The starting design is a nanobody that sits against a bacterial formamidopyrimidine-DNA glycosylase, reaching it through all three CDRs and part of its framework.

The target: MPELPEVETTIRGLSEVLMGEKIIDVKVRRASLRRPIPSDIQERLIGSTIISLSRRAKYGIIVNDRDDALIFHLGMSGRWKINPENFEKHDHFVLQTKNNFIVSLYDPRRFGSLDLVKKNQLLEWSYFRNIGPEPLTGNFNPEYLQKKLFSSSAPIKKILLDQKVVAGIGNIYACEALHQAKIHPQRPSKNLNFDEITSLVFSIKNILQKAIAEGGSTLKDYARPNGELGYFSTKFKVYGKEGEQCECGHTIERYTLGGRSTFLCSSCQK

The starting nanobody: DVQLQASGGGSVQAGGSLRLSCVASQNVVSKLIMGWYRQVPGSQRERVALIHRGRSAYAGSVEGRFTISRDNAKNSIYLQMNNLKPEDSAVYYCRAALYTAYWGQGTQVTVSS

Co-folded model of the target and the binder:
Amino acid sequence: MPELPEVETTIRGLSEVLMGEKIIDVKVRRASLRRPIPSDIQERLIGSTIISLSRRAKYGIIVNDRDDALIFHLGMSGRWKINPENFEKHDHFVLQTKNNFIVSLYDPRRFGSLDLVKKNQLLEWSYFRNIGPEPLTGNFNPEYLQKKLFSSSAPIKKILLDQKVVAGIGNIYACEALHQAKIHPQRPSKNLNFDEITSLVFSIKNILQKAIAEGGSTLKDYARPNGELGYFSTKFKVYGKEGEQCECGHTIERYTLGGRSTFLCSSCQK
Amino acid sequence: DVQLQASGGGSVQAGGSLRLSCVASQNVVSKLIMGWYRQVPGSQRERVALIHRGRSAYAGSVEGRFTISRDNAKNSIYLQMNNLKPEDSAVYYCRAALYTAYWGQGTQVTVSS
């Protein structure tokens, strides 16, 4: 569920309380998530000072003054809580700063991950090696995307979901960007002309920037417990809105494409 | 969109006290990370104090002298500044943040020796 905007806003929120702060306590309340939490994580983090926070694709990266990089992935249900009043069952990993601020990784489904690697090994880390360009940089542009699409018969939505082509885009933002660009998600990728590719690249950047500005997307049921809300879900044009009216007046449709629910307006998107 | 209104600045002698106030346009003080920052001309803004969910943090240079507090009913935060020093002279800004940051206009504090 968390895509690029949700991880970006998570990193920005964590930066407010962690940047430049000394870690004085680390609690590991469950030994594993998708995979084991590093057994030496307390030893490597306690006493260290956080010197940077950043994002790559759907990963958050927190670097301390010992050049250790704590890397998190939120999976389907993961989120960080800032200064929770109480720890719940699914608060699996807790950091406390010298200034007595607390952050906790909450993950009911445990599909997320925590890893600890040296900063100088990040580029060659196996989960990062083949990730494509960040969509909000100049390395993702119409000329680049044209080269990726020009010989592919795959549906354009499948190409946008491929992390080797472009980093951090998932089902929500693929559907929203294709709607804004007026492109049918099943279009064979090689059939997009350059004007359509230009519109799609603009729409991807615009949708992601807007989502970041709104704090990401929070589903109704997952937003209630602590008041840390992303409001972009109130701005969806198609995602999760099957049976509702598009702005053009036609009904939004849902179908399965590549095992994922796909939302579109077939009147707007050709 | 959150609007913040800061007030309470002024001139005092060293050793004096001032209380700054910041009122938010929406009911956000109990939810967002609220704080005070200050800026001396030619320098970057520095964080002075934060408050979030009953926890407070302070810059080392003001710890023990400044107290941040909030009043959720008035949608306000405060900065009580005691034992003021000339180096505390700055424009003070309130800030509300979680994913997007909102800034108040500054209020000038001038401490004369």

Residues are numbered sequentially along each chain, not by an antibody scheme. Every structure here is a model, and every effect on binding is computed from those models rather than measured.

In CDR2, L50, H52, R55 and A57 gather around the target's strand residue F101, with H52 and R55 hydrogen bonding to target N83 and N100, respectively. The target's helical E16 meets nanobody I33, R47, R95 and A97, and R47 also forms a salt bridge with target E21. In CDR3, L98 rests against target E228, and Y99 against T9 and G215.

## Threonines in CDR2

What does R55T+A57T+Y58E+Y99H do to the starting design? The mutant ranks far worse, and the model cannot place it with confidence. It gives up R55, which lies along target N83, F101 and I102 and hydrogen bonds to N100. Threonine is probably too short for that job, but any of the changes could share the blame.

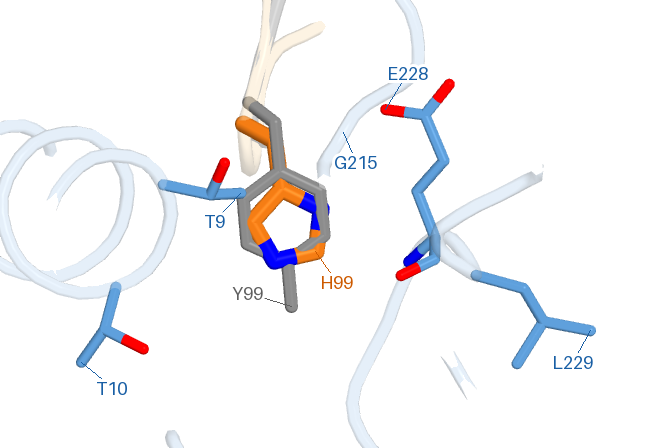
Y99H near target T9, G215 and E228, with the old side chain gray, the new one orange and target residues blue. Only one of the repeated predictions is pictured each time, with dashes for its possible hydrogen bonds; the text goes by what most predictions agree on, which may be fewer bonds.

## Leucines in CDR2

How about R55L+Y58L+A97N+Y99R? The predicted effect is strongly negative, again with no reliable pose. Leucine's side chain cannot supply R55's hydrogen bonds, while polar and charged groups replace A97 beside target E16 and Y99 beside T9. These possible causes cannot be separated.

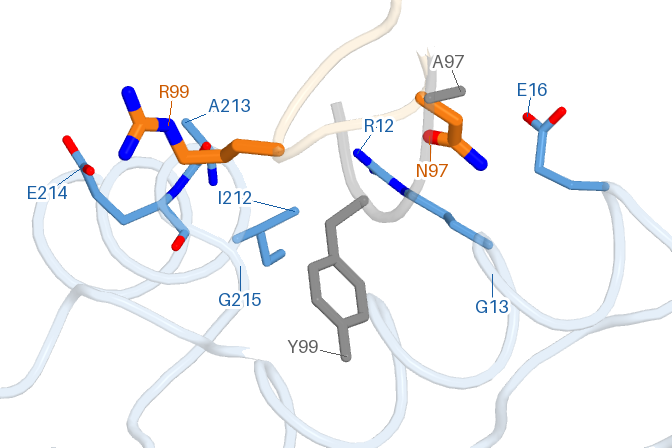
Y99R and A97N laid onto the earlier pose, near target R12, E16 and E214.

## Positions 56 and 58

What follows from S56G+Y58F? Predicted affinity decreases. Position 56 still only grazes target N99 and F101, F58 gains a hydrogen bond from its backbone to N99, and nanobody L32 meets target E228. These contacts do not explain the decline, though glycine may loosen the loop.

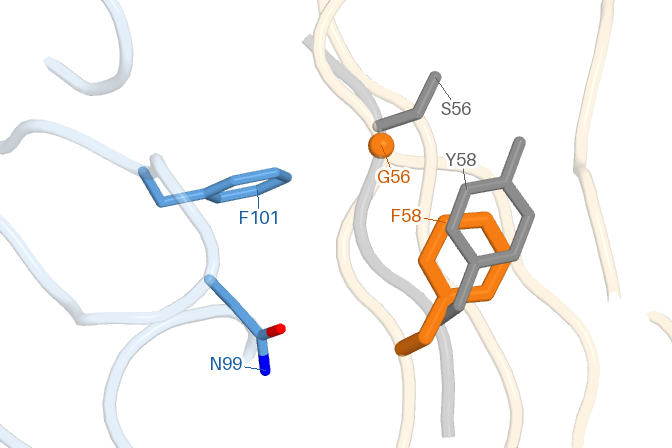
S56G and Y58F beside target N99 and F101.

## Lysines and a tryptophan

Where does S56L+R95K+L98K+Y99W land? It is predicted to be about neutral, so the starting design remains the incumbent. K95 keeps the salt bridge to target E16, K98 still meets E228, and L56 stays peripheral. W99 hydrogen bonds to the backbone of target A213 and spreads across E214, G215, R224, E228 and Y231, yet the broader footprint brings this combination no net gain.

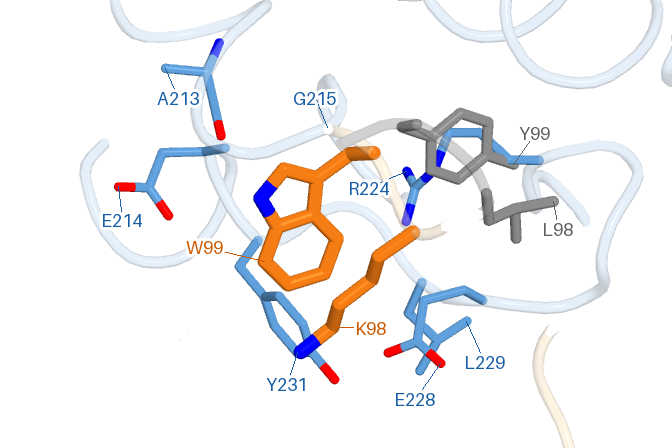
Y99W and L98K among target A213, E214, R224, E228 and Y231.

## Position 95

What happens with R95N alone? It is predicted to diminish binding sharply. Short, uncharged asparagine hardly reaches target E16, and the salt bridge disappears. The nanobody shifts and finds other contacts, including a hydrogen bond from its Y37 to E16, but these apparently cannot replace a long, positive side chain.

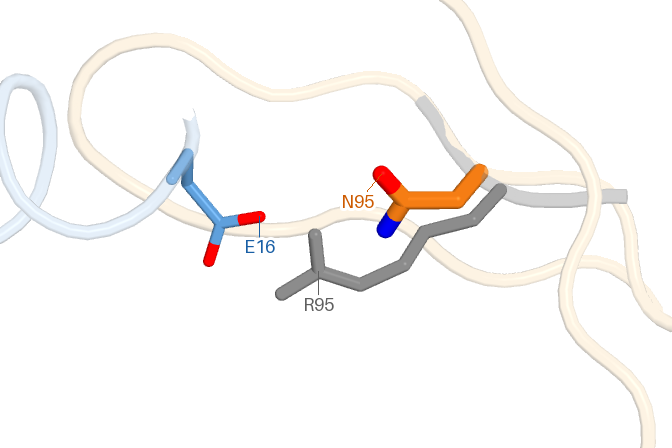
R95N beside target E16.

## Positions 52 and 53

What of H52T+R53T? This mutant ranks far worse. T52 still hydrogen bonds to target N83 and touches F101, but loses I82, while T53 loses the arginine's already faint contacts. The pose moves and nanobody R55 drops a hydrogen bond to target N100, suggesting that bulk here helps seat CDR2.

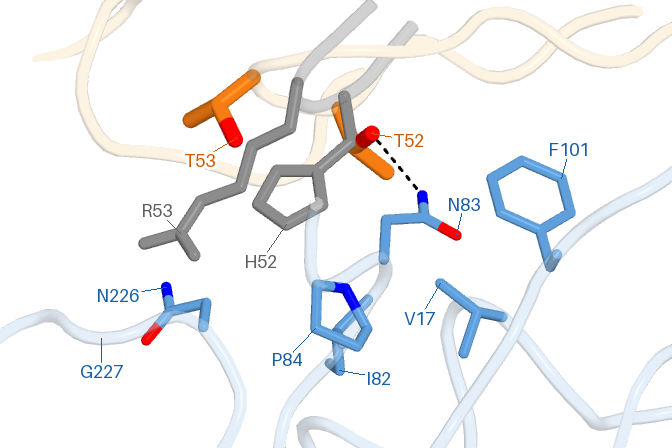
H52T and R53T near target I82, N83 and F101.

## Rings in CDR1 and CDR2

And L32F+R53H? Predicted affinity increases, and this mutant becomes the incumbent. Position 32 has no persistent contact before or after, and H53, like the arginine, only brushes target I82 and N83. The gains appear elsewhere, with nanobody I33 reaching target V17 and Y99 reaching A213, so the effect may be indirect.

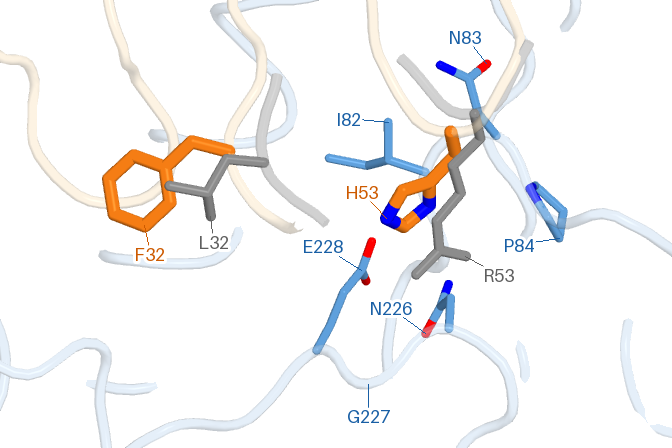
R53H and L32F near target I82, N83, N226 and E228.

## Position 32

What does the reversal F32L show, with H53 kept? It is predicted to be deleterious. L32 skims target N226 and nanobody Y99 gains R224, but the hydrogen bond between the backbones of nanobody L98 and target G13 is lost. F32 therefore contributes without steadily touching the target, perhaps by supporting CDR3.

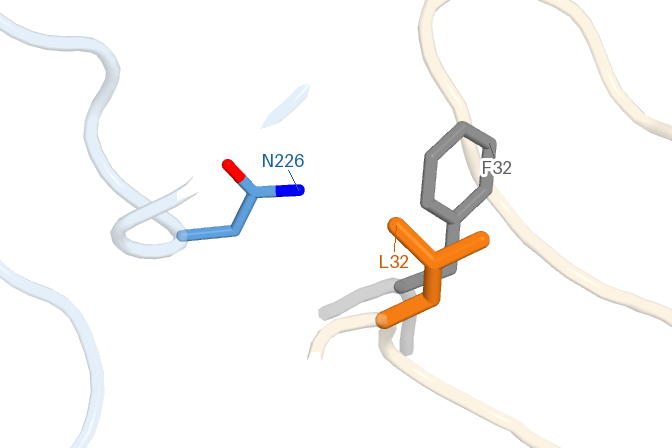
F32L beside target N226.

## A proline and a lysine

How does A57P+R95K fare? It ranks far worse than the incumbent, with no dependable pose. K95 kept the salt bridge to target E16 in an earlier mutant, so suspicion falls on proline, which may distort the backbone where A57 nestles against target N99 and F101. Neither change is tested alone, however.

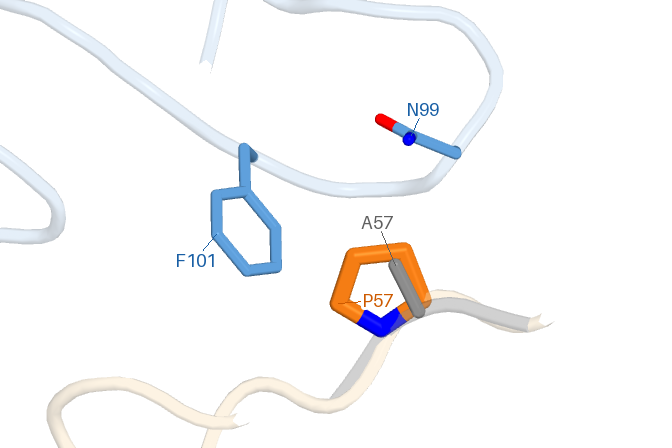
A57P laid onto the earlier pose, beside target N99 and F101.

## Changes in every CDR

What comes of K31F+H53Y+S56Q+Y99D? Predicted affinity falls steeply, and the placement becomes uncertain. Nanobody K31, H53 and S56 have only marginal contacts, whereas Y99 covers target T9, A213, E214 and G215. Aspartate removes that ring and brings a negative charge toward E214, a plausible but unisolated cause.

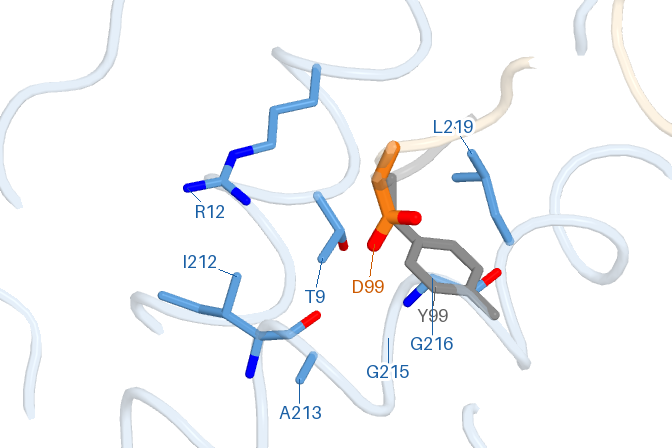
Y99D near target T9, R12, A213 and G215.

## Positions 50, 55, 56 and 98

What is the effect of L50F+R55S+S56T+L98V? It is predicted to be highly deleterious, and no trustworthy complex emerges. Serine is unlikely to span the surface R55 covers, F50 might crowd target F101, and valine could disturb L98's backbone bond to target G13. The mutant does not distinguish among these possibilities.

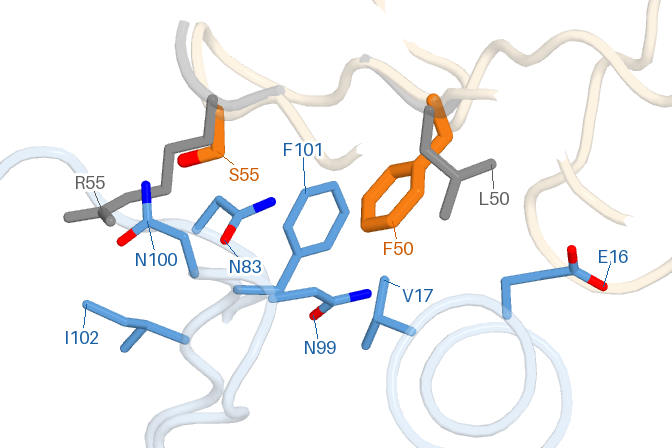
R55S and L50F laid onto the earlier pose, near target N83, N100 and F101.

## A pair of aromatics

What about R55F+Y99W? The predicted effect is severely negative, with the pose unresolved. W99 was tolerated in a different combination, which points toward position 55. Phenylalanine offers bulk but cannot reproduce arginine's hydrogen bonds to target N100, and every mutant lacking R55 has ranked far worse.

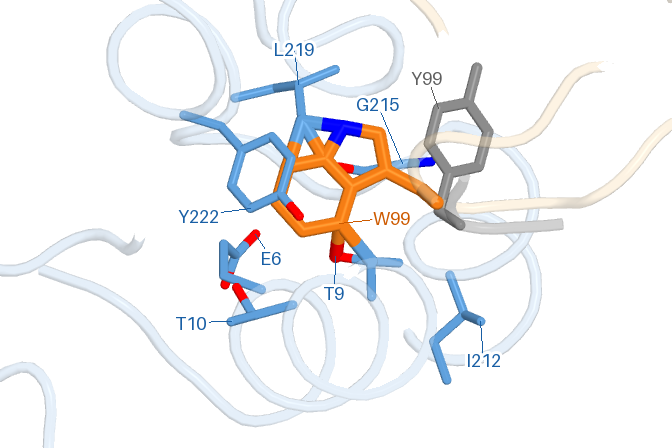
Y99W near target T9, T10, G215 and Y222.

## Position 52

What does H52F do by itself? It is predicted to boost binding and is carried forward. Like histidine, F52 lies against target I82 and F101, but it also reaches N226 and hydrogen bonds to N83 through its backbone. A nonpolar ring probably suits this hydrophobic patch better. Further hydrogen bonds link nanobody K31, Y37 and R47 to target N226, E16 and M19, respectively.

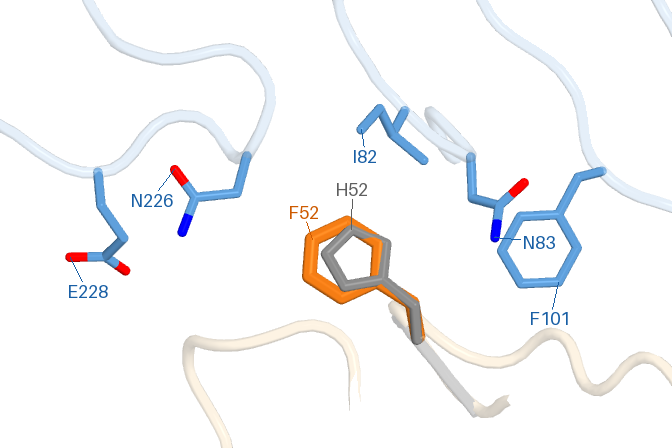
H52F among target I82, N83, F101 and N226.

## Position 33

How much does I33L matter? The mutant ranks far worse, although the residues are isomers. Leucine keeps target E16 and V17 and adds F101, but nanobody K31 and Y37 lose their hydrogen bonds to N226 and E16, and H53 loses contact with N226. Moving the side chain's branch point seems to unsettle its neighbors.

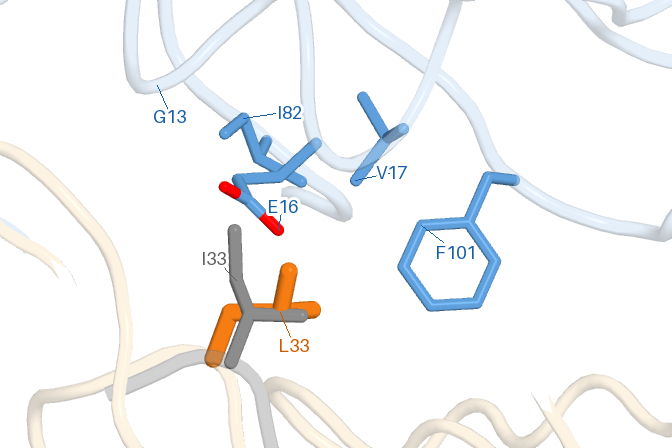
I33L near target E16, V17 and F101.

## Position 31 and CDR3

What results from K31R+A97G+L98F+T100R? The combination is predicted to be beneficial and becomes the incumbent. L98's backbone bond to target G13 gives way to an F98 ring against G13, L14 and I82. Where T100 made no lasting contact, R100 forms a salt bridge with target E214 and hydrogen bonds to A213's backbone. Both new residues also bond to target E228 through their backbones.

Meanwhile, R31 loses lysine's hold on target N226 and E228, G97 leaves E16, and nanobody I33 trades E16 and V17 for I82. The added hydrophobic contact and charge pairing plausibly outweigh the losses, but no single change can take the credit.

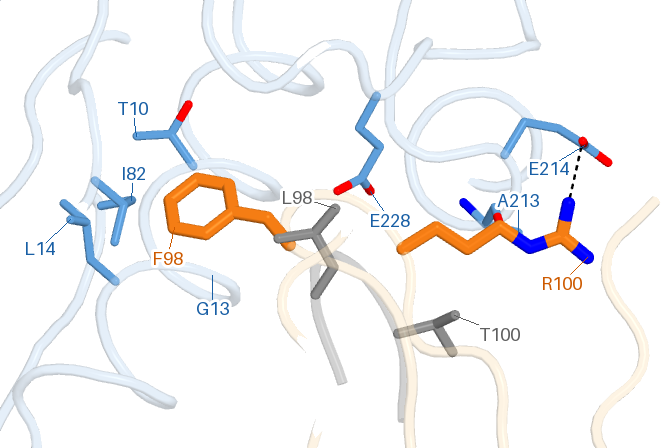
L98F and T100R among target G13, L14, I82, E214 and E228.

## Positions 29 and 53

Where does V29I+H53K leave things? The predicted effect is roughly neutral, and the incumbent stays. Position 29 remains off the interface. K53 still touches target N83 but loses histidine's hydrogen bond to its backbone, while nanobody R31 gains one to the backbone of target G227, perhaps an even trade.

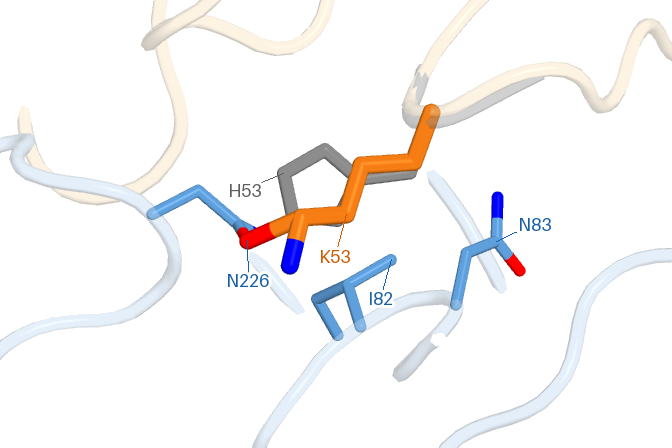
H53K near target I82, N83 and N226.

## What the target wants

The best design carries K31R+L32F+H52F+R53H+A97G+L98F+T100R and ranks far better than the start, with a confidently modelled interface.

Its sequence: DVQLQASGGGSVQAGGSLRLSCVASQNVVSRFIMGWYRQVPGSQRERVALIFHGRSAYAGSVEGRFTISRDNAKNSIYLQMNNLKPEDSAVYYCRAGFYRAYWGQGTQVTVSS

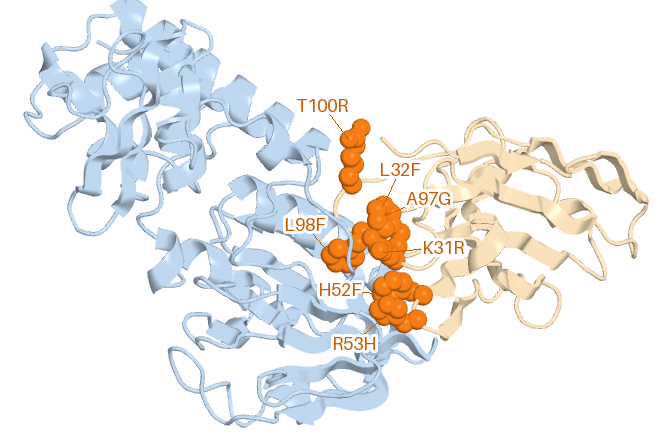
The whole final complex, with the target pale blue, the nanobody pale orange and side chains that differ from the start as orange spheres.

The predictions favor hydrophobic cover for the target's I82 and F101, supplied by nanobody I33, L50, F52 and F98, with a small A57 alongside. They favor keeping R55 to hydrogen bond with target N100, and long, positive side chains facing the glutamates: nanobody R47 at E21, R95 at E16 and R100 at E214. Nanobody Y37 adds a hydrogen bond to E16, an aromatic at 99 covers the target around G215, and CDR3's backbone engages E228.

Single changes give the firmest guidance: prefer phenylalanine at 32 and 52, and avoid leucine at 33 and asparagine at 95. The case for F98 and R100 rests on a combined mutant, as do the warnings against replacing R55, shrinking 52 and 53 together, or placing proline at 57 or aspartate at 99. Throughout, the predictions tend to favor changes that preserve the surrounding interactions, since a new contact alone does not ensure a better rank.